Client: My target is a DNA-binding MerR transcriptional regulator from Bacteroidota, possibly just one domain of it: MNISKLRFWEEQFPSLNPKRDRSGDRKYTQEDINHLTEIVDLVENQGYTIEGAKRALEAKKRKKQEHQAIIDRLTEIKKFMQEIREGLDDKTDETLQSA

My starting nanobody, numbered sequentially along the chain, is: QVQLVESGGGLVQAGDSLRLSCAASGRNFSNHAMGWFRQALGKEREFVAVIAAGDGRTYYTDSVKGRFTISRDNAKNTVYLQMNSLKPEDTAVYYCARMLSNDPKLFYSVHAAGYWGQGTQVTVSS

Here is the predicted structure of the unmutated complex.
């Protein structure tokens, strides 16, 4: 892939924003490469238009955020229940009031 | 899969007319903007004309306005380029393209074309 095509993808997809080194050259991380590969696959292999690919990526991001929020909430509940269980195993009520 | 096949190129004299055709395979032809680009020997491929999906608005590079007309026939999955008053400067390989966007801001860019035909040679002698 040549430089002018990379510039085109960066202009169309603001999420593809590699950092620059001190010389001003693009520094693509592995995460940037994976993101570019995902974009190109949607458009060139799966037949999405640029607008369709943007919507697909936004929908995927929203769904991932919703999934992570559920995991975070379940993790908090599990941690709370473990704290309650540990307080009961000590046969003292002093820690139960802090839960 | 999209396949594009151009036809209608040839050798003509300055002032002549020529009609290019591009047959597209696959479904949903009518949902995509279609374009013609050209590449003269030793030059980069350049925008010539695009016809939008939906409203069918047409867009042309300045050097061909008033001489070239792009059109489409959605029933035949075909896009056409009618080239009148041909000039030696129009000599190039002409490529049919299916555009990746229906946004006119992108029609001038070769990078916004996702699928290309093999091209057809148009040679205009003086």
């Amino acid at each position: 892939m040549n430089i002018s095509k990379l510039r085109f993808w960066e202009e169309q997809f603001p999420s593809l924003n590699p950092k620059r080194d001190r010389s001003g050259d693009r520094k693509y991380t592995q995460e940037d490469i994976n993101h570019l590969t995902e974009i190109v696959d949607l458009v060139e292999n799966q037949g999405y238009t640029i607008e369709g690919a943007k919507r697909a990526l936004e929908a995927k991001k929203r769904k991932k955020q919703e999934h992570q929020a559920i995991i975070d909430r379940l993790t908090e509940i599990k941690k709370f229940m473990q704290e309650i269980r540990e307080g009961l195993d000590d046969k003292t009520d002093e820690t139960l009031q802090s839960a | 899969q999209v396949q594009l096949v151009e036809s209608g190129g040839g050798l003509v004299q300055a002032g002549d007319s020529l009609r290019l055709s591009c047959a597209a395979s696959g479904r949903n032809f009518s949902n995509h903007a279609m374009g013609w680009f050209r590449q003269a020997l030793g030059k980069e491929r350049e925008f010539v004309a695009v016809i939008a999906a939906g409203d069918g608005r047409t867009y042309y590079t300045d050097s061909v306005k008033g001489r070239f007309t792009i059109s489409r026939d959605n029933a035949k999955n075909t896009v056409y380029l009618q080239m009148n008053s041909l000039k030696p400067e129009d000599t190039a390989v002409y490529y049919c393209a299916r555009m990746l966007s229906n946004d006119p801001k992108l029609f001038y860019s070769v990078h916004a074309a996702g699928y290309w035909g093999q091209g057809t040679q148009v040679t205009v002698s003086s």

How does it sit?

Consultant: Every structure and binding change here is a computational prediction, not an observation. The binder engages through its CDR3 loop. Its L100 packs against target V43 and I50 and shares a backbone hydrogen bond with I50. Binder S101 hydrogen-bonds to target E51, with the binder's D103, negative like E51, close by. Binder L106 rests on target Q12. Binder H111 lies against the target's helical S4, K5 and F8, hydrogen-bonding to S4, and binder A112 also meets F8.

Client: Each step mutates the baseline, the best design so far. What would you expect from S to N at position 101, H to D at 111 and Y to I at 115?

Consultant: Probably much weaker binding, so the baseline stays. No reliable pose emerges. The mutations alter the hydrogen-bond partner of target E51, the ring lying on target S4, K5 and F8, and a peripheral tyrosine, so blame cannot be assigned.

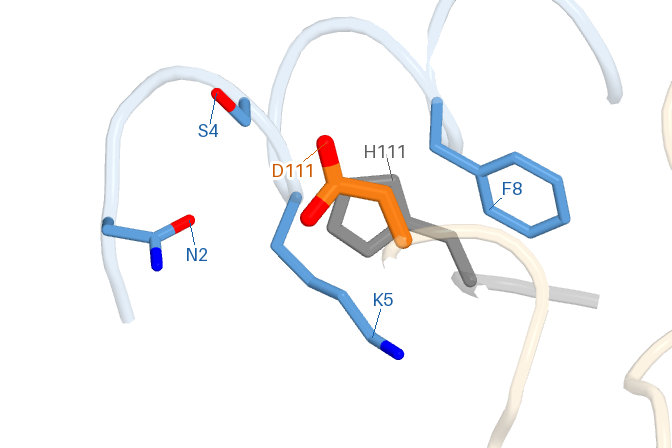
H to D at position 111 near target N2, S4, K5 and F8, with the old side chain gray, the new one orange and target residues blue. These views use one predicted model apiece and draw its polar contacts as dashes; some don't hold up in repeat predictions, and the text doesn't count them.

Client: Is S to H at position 101 alone expected to enhance or reduce affinity?

Consultant: It is expected to reduce it sharply. Serine's small hydroxyl bonds to target E51, whereas histidine leaves the binding mode unresolved. The ring may be too bulky here.

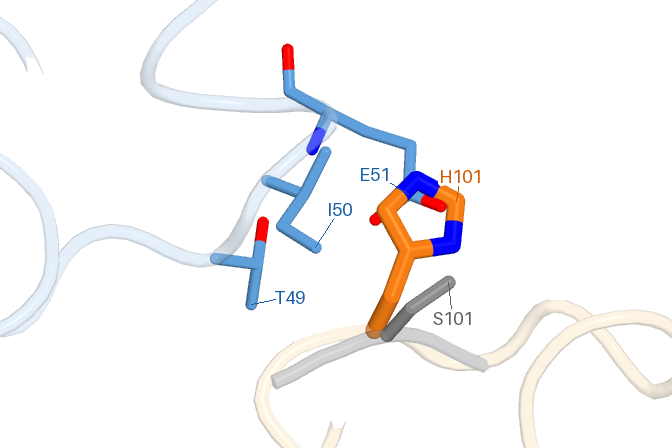
S to H at position 101, overlaid on the earlier pose, with target T49, I50 and E51.

Client: How do Y to R at position 108, S to D at 109 and Y to F at 115 alter recognition?

Consultant: Predicted recognition improves, and all three enter the baseline. Binder 108 has no stable contact either way. D109 packs against target F8, which serine only brushed. F115 settles against target E44, where tyrosine grazed V43, E44 and G47. Binder H111 also gains a backbone hydrogen bond to target K5. No single mutation can take the credit.

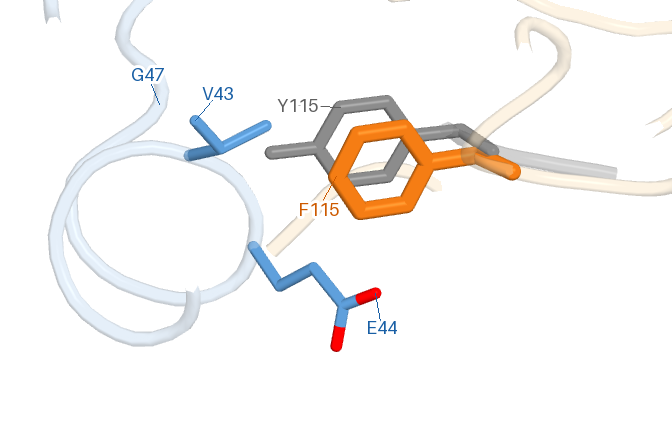
Y to F at position 115, with target V43, E44 and G47.

Client: Is binding impaired by D to G at position 109?

Consultant: No, it is predicted to be preserved, and the baseline keeps aspartate. The contact with target F8 disappears, while binder L100 reaches target W9, S101 meets target I50 and N102 gains a backbone bond to target E51. The side chain at 109 seems dispensable, perhaps because the loop compensates.

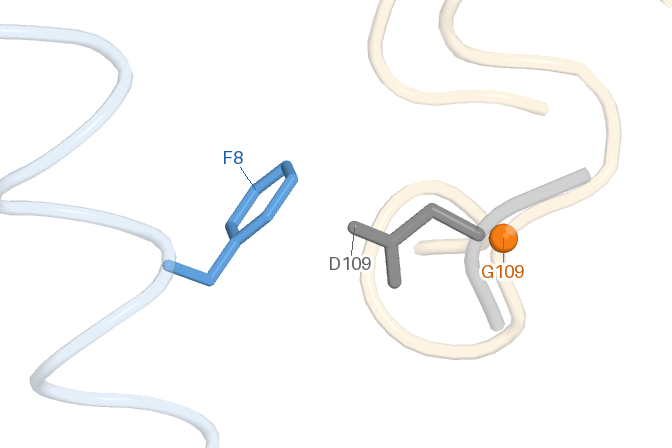
D to G at position 109, with target F8.

Client: Is L to F at position 100 bad news for binding?

Consultant: Yes, modelled binding suffers. Phenylalanine keeps leucine's packing on target V43 and I50 and the backbone bond, and adds target W9 and E44. Touching more residues need not mean fitting better: a flat ring may suit this hydrophobic patch less than a branched chain.

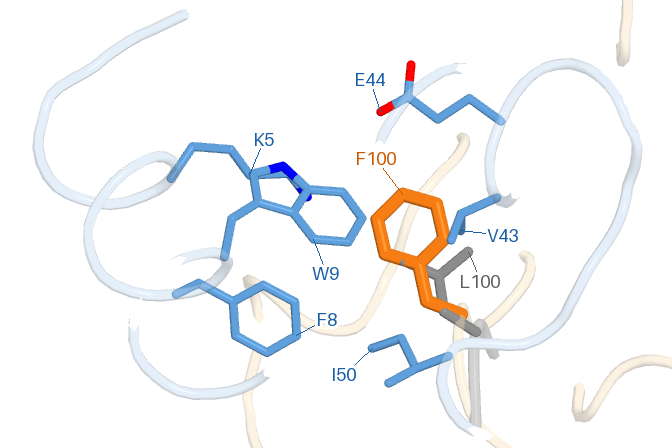
L to F at position 100, with target K5, F8, W9, V43, E44 and I50.

Client: What would you expect H to Y at position 32 to do?

Consultant: Probably strengthen binding, and it joins the baseline. In CDR1, histidine only skims the target loop at G47 and T49, whereas tyrosine packs against T49. Its longer reach plausibly closes a gap.

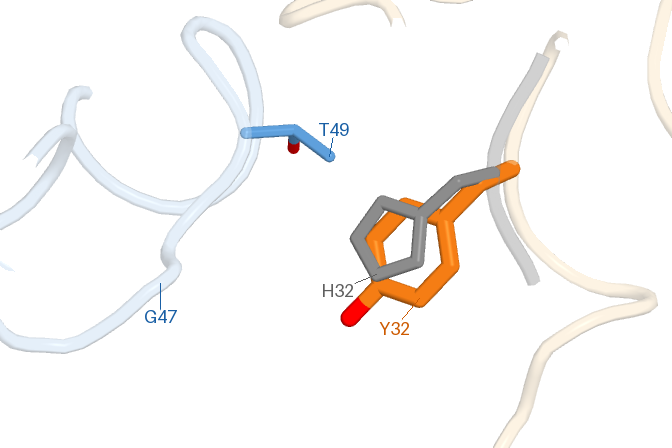
H to Y at position 32, with target G47 and T49.

Client: Should S to Y at position 101 raise or lower affinity?

Consultant: It is expected to lower it greatly. The serine bond to target E51 is given up, and no dependable pose results. Tyrosine also has a hydroxyl, but carries it on a large ring that probably cannot fit.

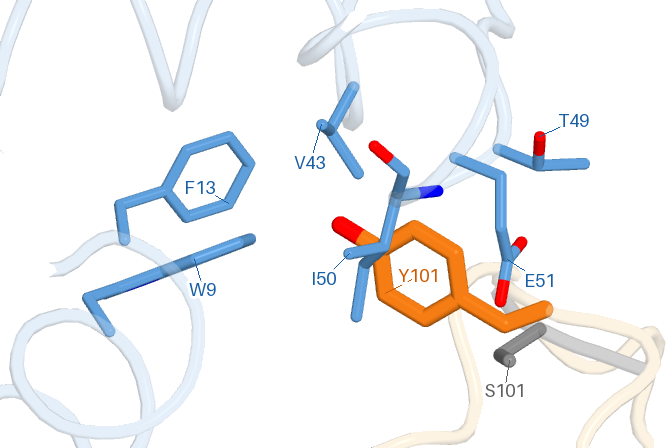
S to Y at position 101, overlaid on the earlier pose, with target W9, F13, V43, T49, I50 and E51.

Client: How does F to N at position 115 change recognition?

Consultant: It improves greatly in the prediction, giving a new baseline. Phenylalanine leans on target E44, while asparagine hydrogen-bonds to that residue's backbone. Binder R98 now bonds to the backbone of target V43, Y32 packs on target G47, and framework Q1 meets target N45, although binder H111 loses its bond to target S4. A compact amide may let the binder settle closer to the exposed backbone at this helix end.

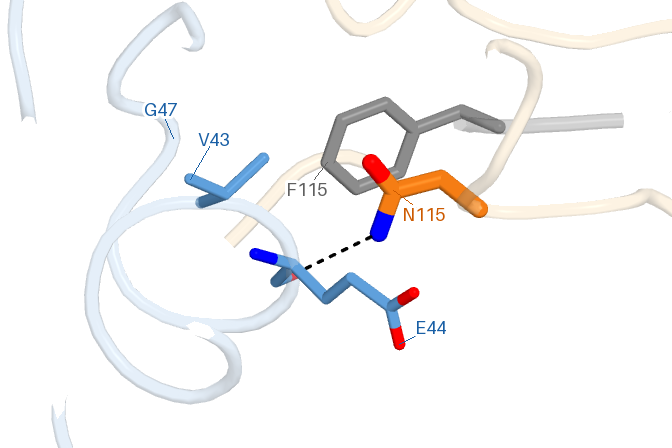
F to N at position 115, with target V43, E44 and G47.

Client: Do Y to H at position 32, D to N at 109 and N to Y at 115 impair binding?

Consultant: Yes, severely in the model, so the baseline holds. H32 loses tyrosine's packing on the target loop and its bond to the G47 backbone. N109 packs on target F8, and Y115 bonds to the backbone of target V43 and E44, but binder R98 loses V43 and Q1 loses target N45. The mutations are not separated, though hydrogen bonds from 115 evidently aren't enough.

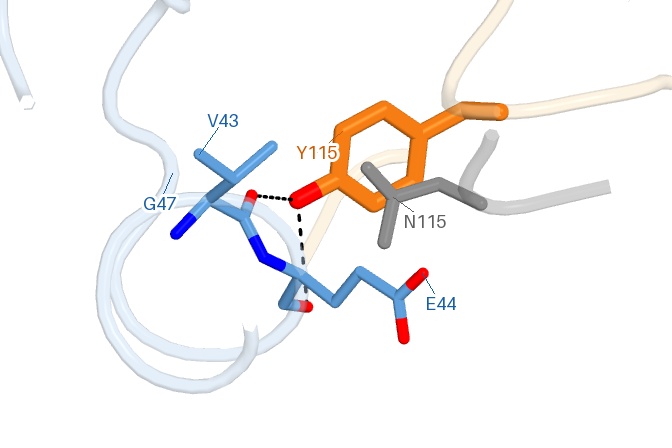
N to Y at position 115, with target V43, E44 and G47.

Client: Frankly, is L to Y at position 100 bad news?

Consultant: Yes, predicted binding drops. Tyrosine retains leucine's contacts and adds packing and a hydrogen bond with target E44. However, binder R98 lets go of target V43 and G47, and Q1 of target N45. The ring may gain its bond by unsettling the neighbouring contacts.

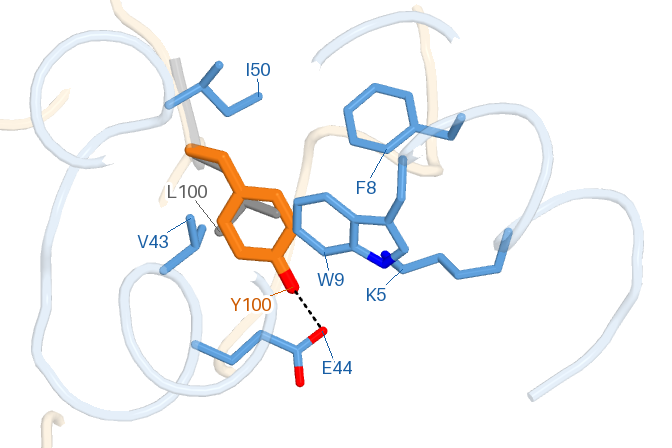
L to Y at position 100, with target K5, F8, W9, V43, E44 and I50.

Client: What, if anything, would S to T at position 101 do to binding?

Consultant: Probably next to nothing, so serine stays. Threonine keeps the hydrogen bond to target E51, though not the packing on I50. Binder H111 regains target S4, while Q1 loses target N45. A hydroxyl close to the backbone appears to be what this spot needs.

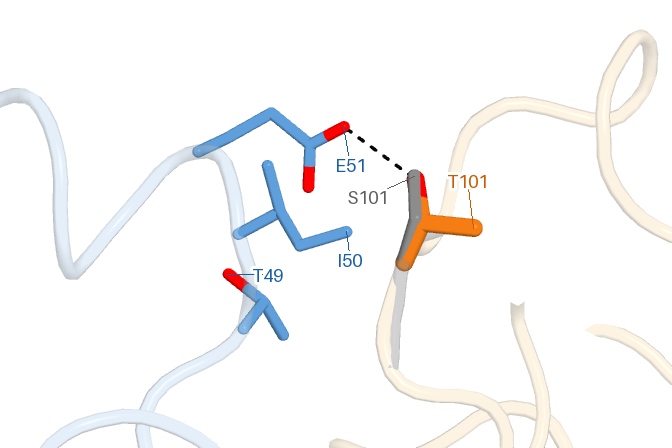
S to T at position 101, with target T49, I50 and E51.

Client: Would S to V at position 101, H to F at 111 and A to V at 112 enhance or reduce affinity?

Consultant: They are expected to reduce it heavily. The model finds no trustworthy pose. V101 has no hydroxyl for target E51, F111 puts a nonpolar ring by target S4 and K5, and V112 adds bulk against target F8. Any of these could be responsible.

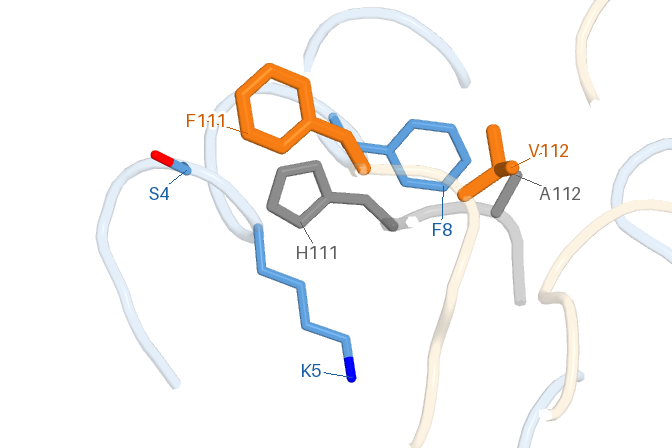
H to F at position 111 and A to V at 112, with target S4, K5 and F8.

Client: What happens to recognition with D to N at position 103, D to N at 109 and A to K at 112?

Consultant: Predicted recognition becomes far worse. The complex is too uncertain to read contacts from. In the baseline, the aspartates only graze target E51 and F8 respectively, while A112 packs on F8. A long, charged lysine there is a plausible culprit, but it is not tested alone.

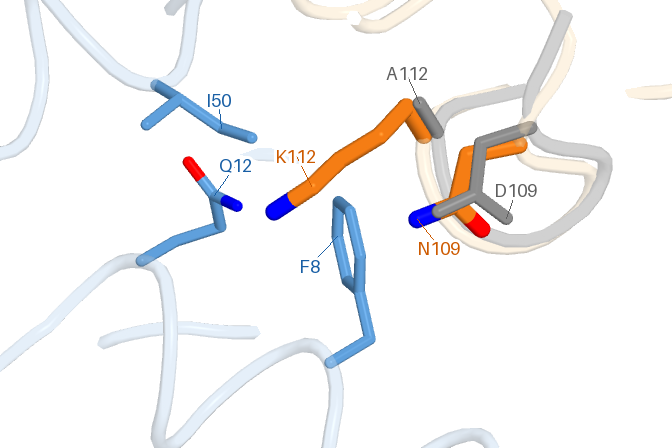
A to K at position 112 and D to N at 109, overlaid on the earlier pose, with target F8, Q12 and I50.

Client: Is binding harmed by S to Y at position 101, D to R at 103 and N to F at 115?

Consultant: Yes, it is predicted to be badly harmed, with no credible pose. Arginine might seem a good partner for target E51, but its effect is masked. Tyrosine at 101 is already very costly alone, and phenylalanine gives up the asparagine that bonds to the backbone of target E44.

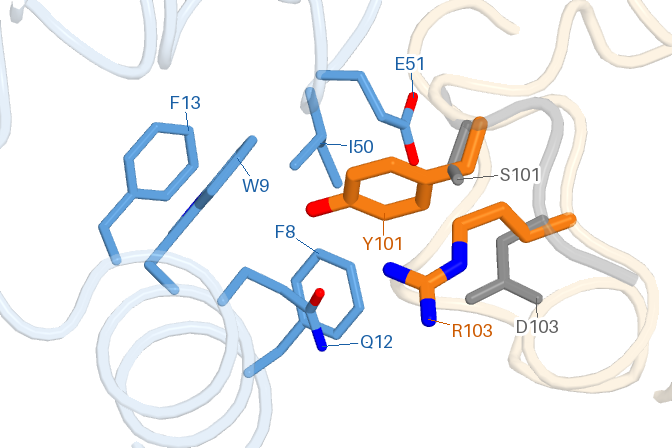
S to Y at position 101 and D to R at 103, overlaid on the earlier pose, with target F8, W9, Q12, F13, I50 and E51.

Client: Does L to G at position 100 spell trouble?

Consultant: Yes, computed binding weakens. The backbone bond to target I50 survives, but the packing on W9, V43 and I50 is gone, and binder R98 loses target V43 and G47. With both rings also faring worse, the patch seems to want filling by something leucine's size.

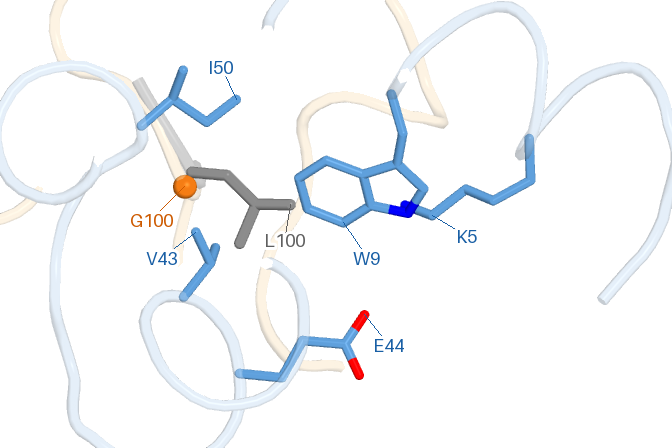
L to G at position 100, with target K5, W9, V43, E44 and I50.

Client: What do you expect from S to Y at position 30, Y to N at 32 and A to T at 112?

Consultant: Probably weaker binding. Binder 30 makes no lasting contact either way, and T112 still packs on target F8. N32 only brushes target G47 and T49, losing tyrosine's packing and hydrogen bond. That is the likeliest cause, though it is not isolated.

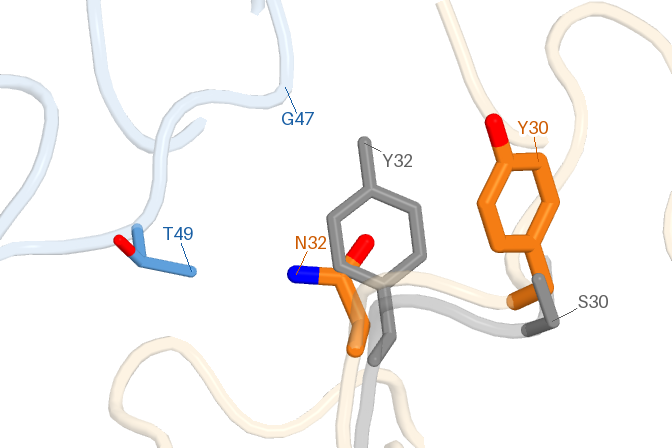
Y to N at position 32 and S to Y at 30, with target G47 and T49.

Client: Are D to Q at position 103, L to R at 106 and D to L at 109 likely to enhance or reduce affinity?

Consultant: A large reduction is expected. No convincing pose forms. Both aspartates are marginal at the interface, whereas L106 packs on target Q12. Making that contact long and charged may be the problem, but contacts cannot settle it.

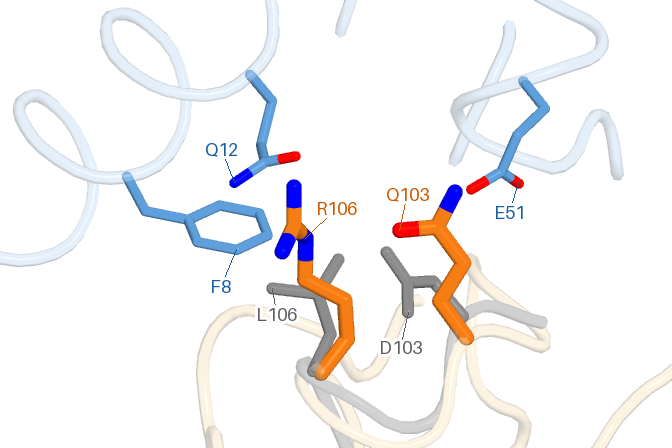
L to R at position 106 and D to Q at 103, overlaid on the earlier pose, with target F8, Q12 and E51.

Client: How does S to N at position 101 alone affect recognition?

Consultant: It worsens greatly in the prediction. Serine packs on target I50 and bonds to E51, but asparagine yields no settled pose. Since an amide can also donate hydrogen bonds, size and geometry seem to matter beyond polarity.

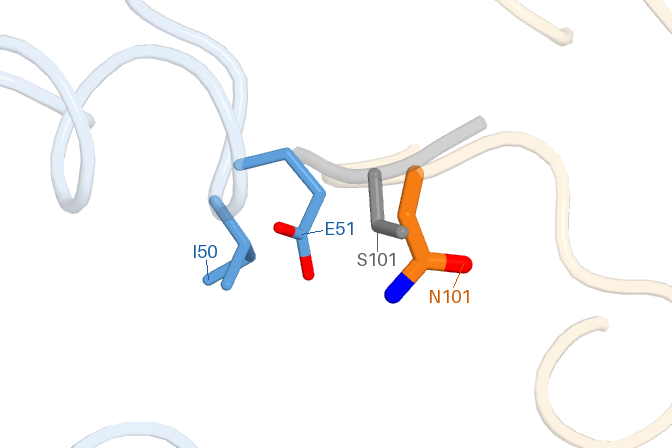
S to N at position 101, with target I50 and E51.

Client: Is binding impaired by Y to L at position 32, L to V at 100 and S to H at 101?

Consultant: Yes, strongly, according to the model. L32 loses target G47 and hardly reaches T49. V100 keeps target V43 and I50 but trades W9 for F8. H101 loses the bond to target E51 and only grazes Q12 and I50. Histidine there is very costly alone, so valine's own effect remains unknown.

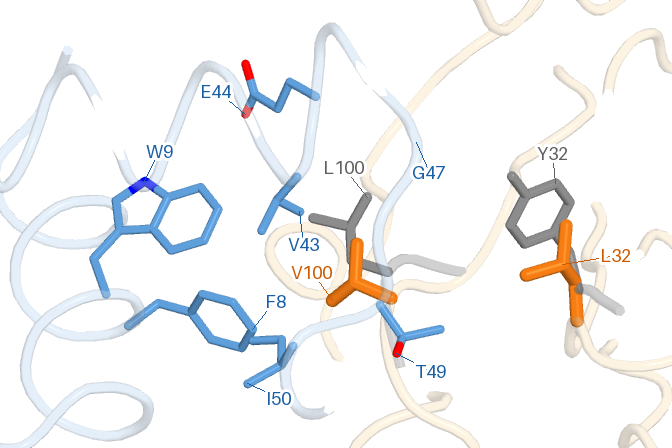
L to V at position 100 and Y to L at 32, with target F8, W9, V43, E44, G47, T49 and I50.

Client: Which design comes out best overall?

Consultant: The one carrying H to Y at position 32, Y to R at 108, S to D at 109 and Y to N at 115. It has a confidently modelled interface and is predicted to bind far better than the start: QVQLVESGGGLVQAGDSLRLSCAASGRNFSNYAMGWFRQALGKEREFVAVIAAGDGRTYYTDSVKGRFTISRDNAKNTVYLQMNSLKPEDTAVYYCARMLSNDPKLFRDVHAAGNWGQGTQVTVSS

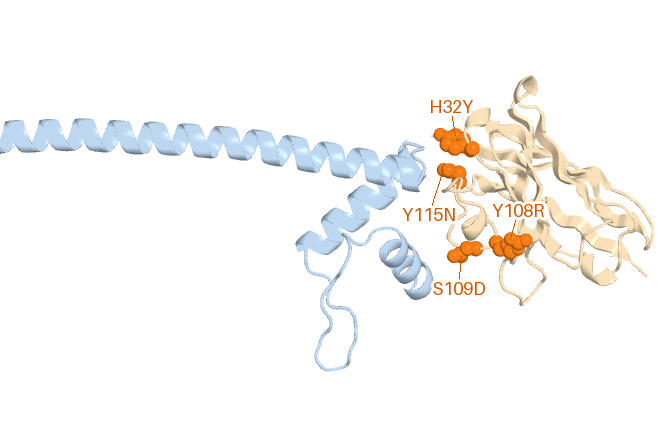
The whole final complex, with the target pale blue, the binder pale orange and side chains that differ from the start as orange spheres.

Client: So what does this target want from a binder?

Consultant: The predictions favor leucine at binder 100, filling the patch of target W9, V43 and I50, and a small hydroxyl at 101, serine or threonine, for target E51. They favor tyrosine at 32 against target G47 and T49, and a compact asparagine at 115 bonding to the backbone of target E44, with binder R98 bonding to that of V43.

Binder L106, H111 and A112 cover the target's helical face at S4, K5, F8 and Q12. Keeping them is prudent, though they change only in combinations. Binder 109 tolerates losing its side chain, and 108 makes no stable contact.

The predictions argue against rings or glycine at 100, asparagine or rings at 101, and a ring in place of asparagine at 115. At those positions, a side chain that fits appears to count for more than one that reaches further.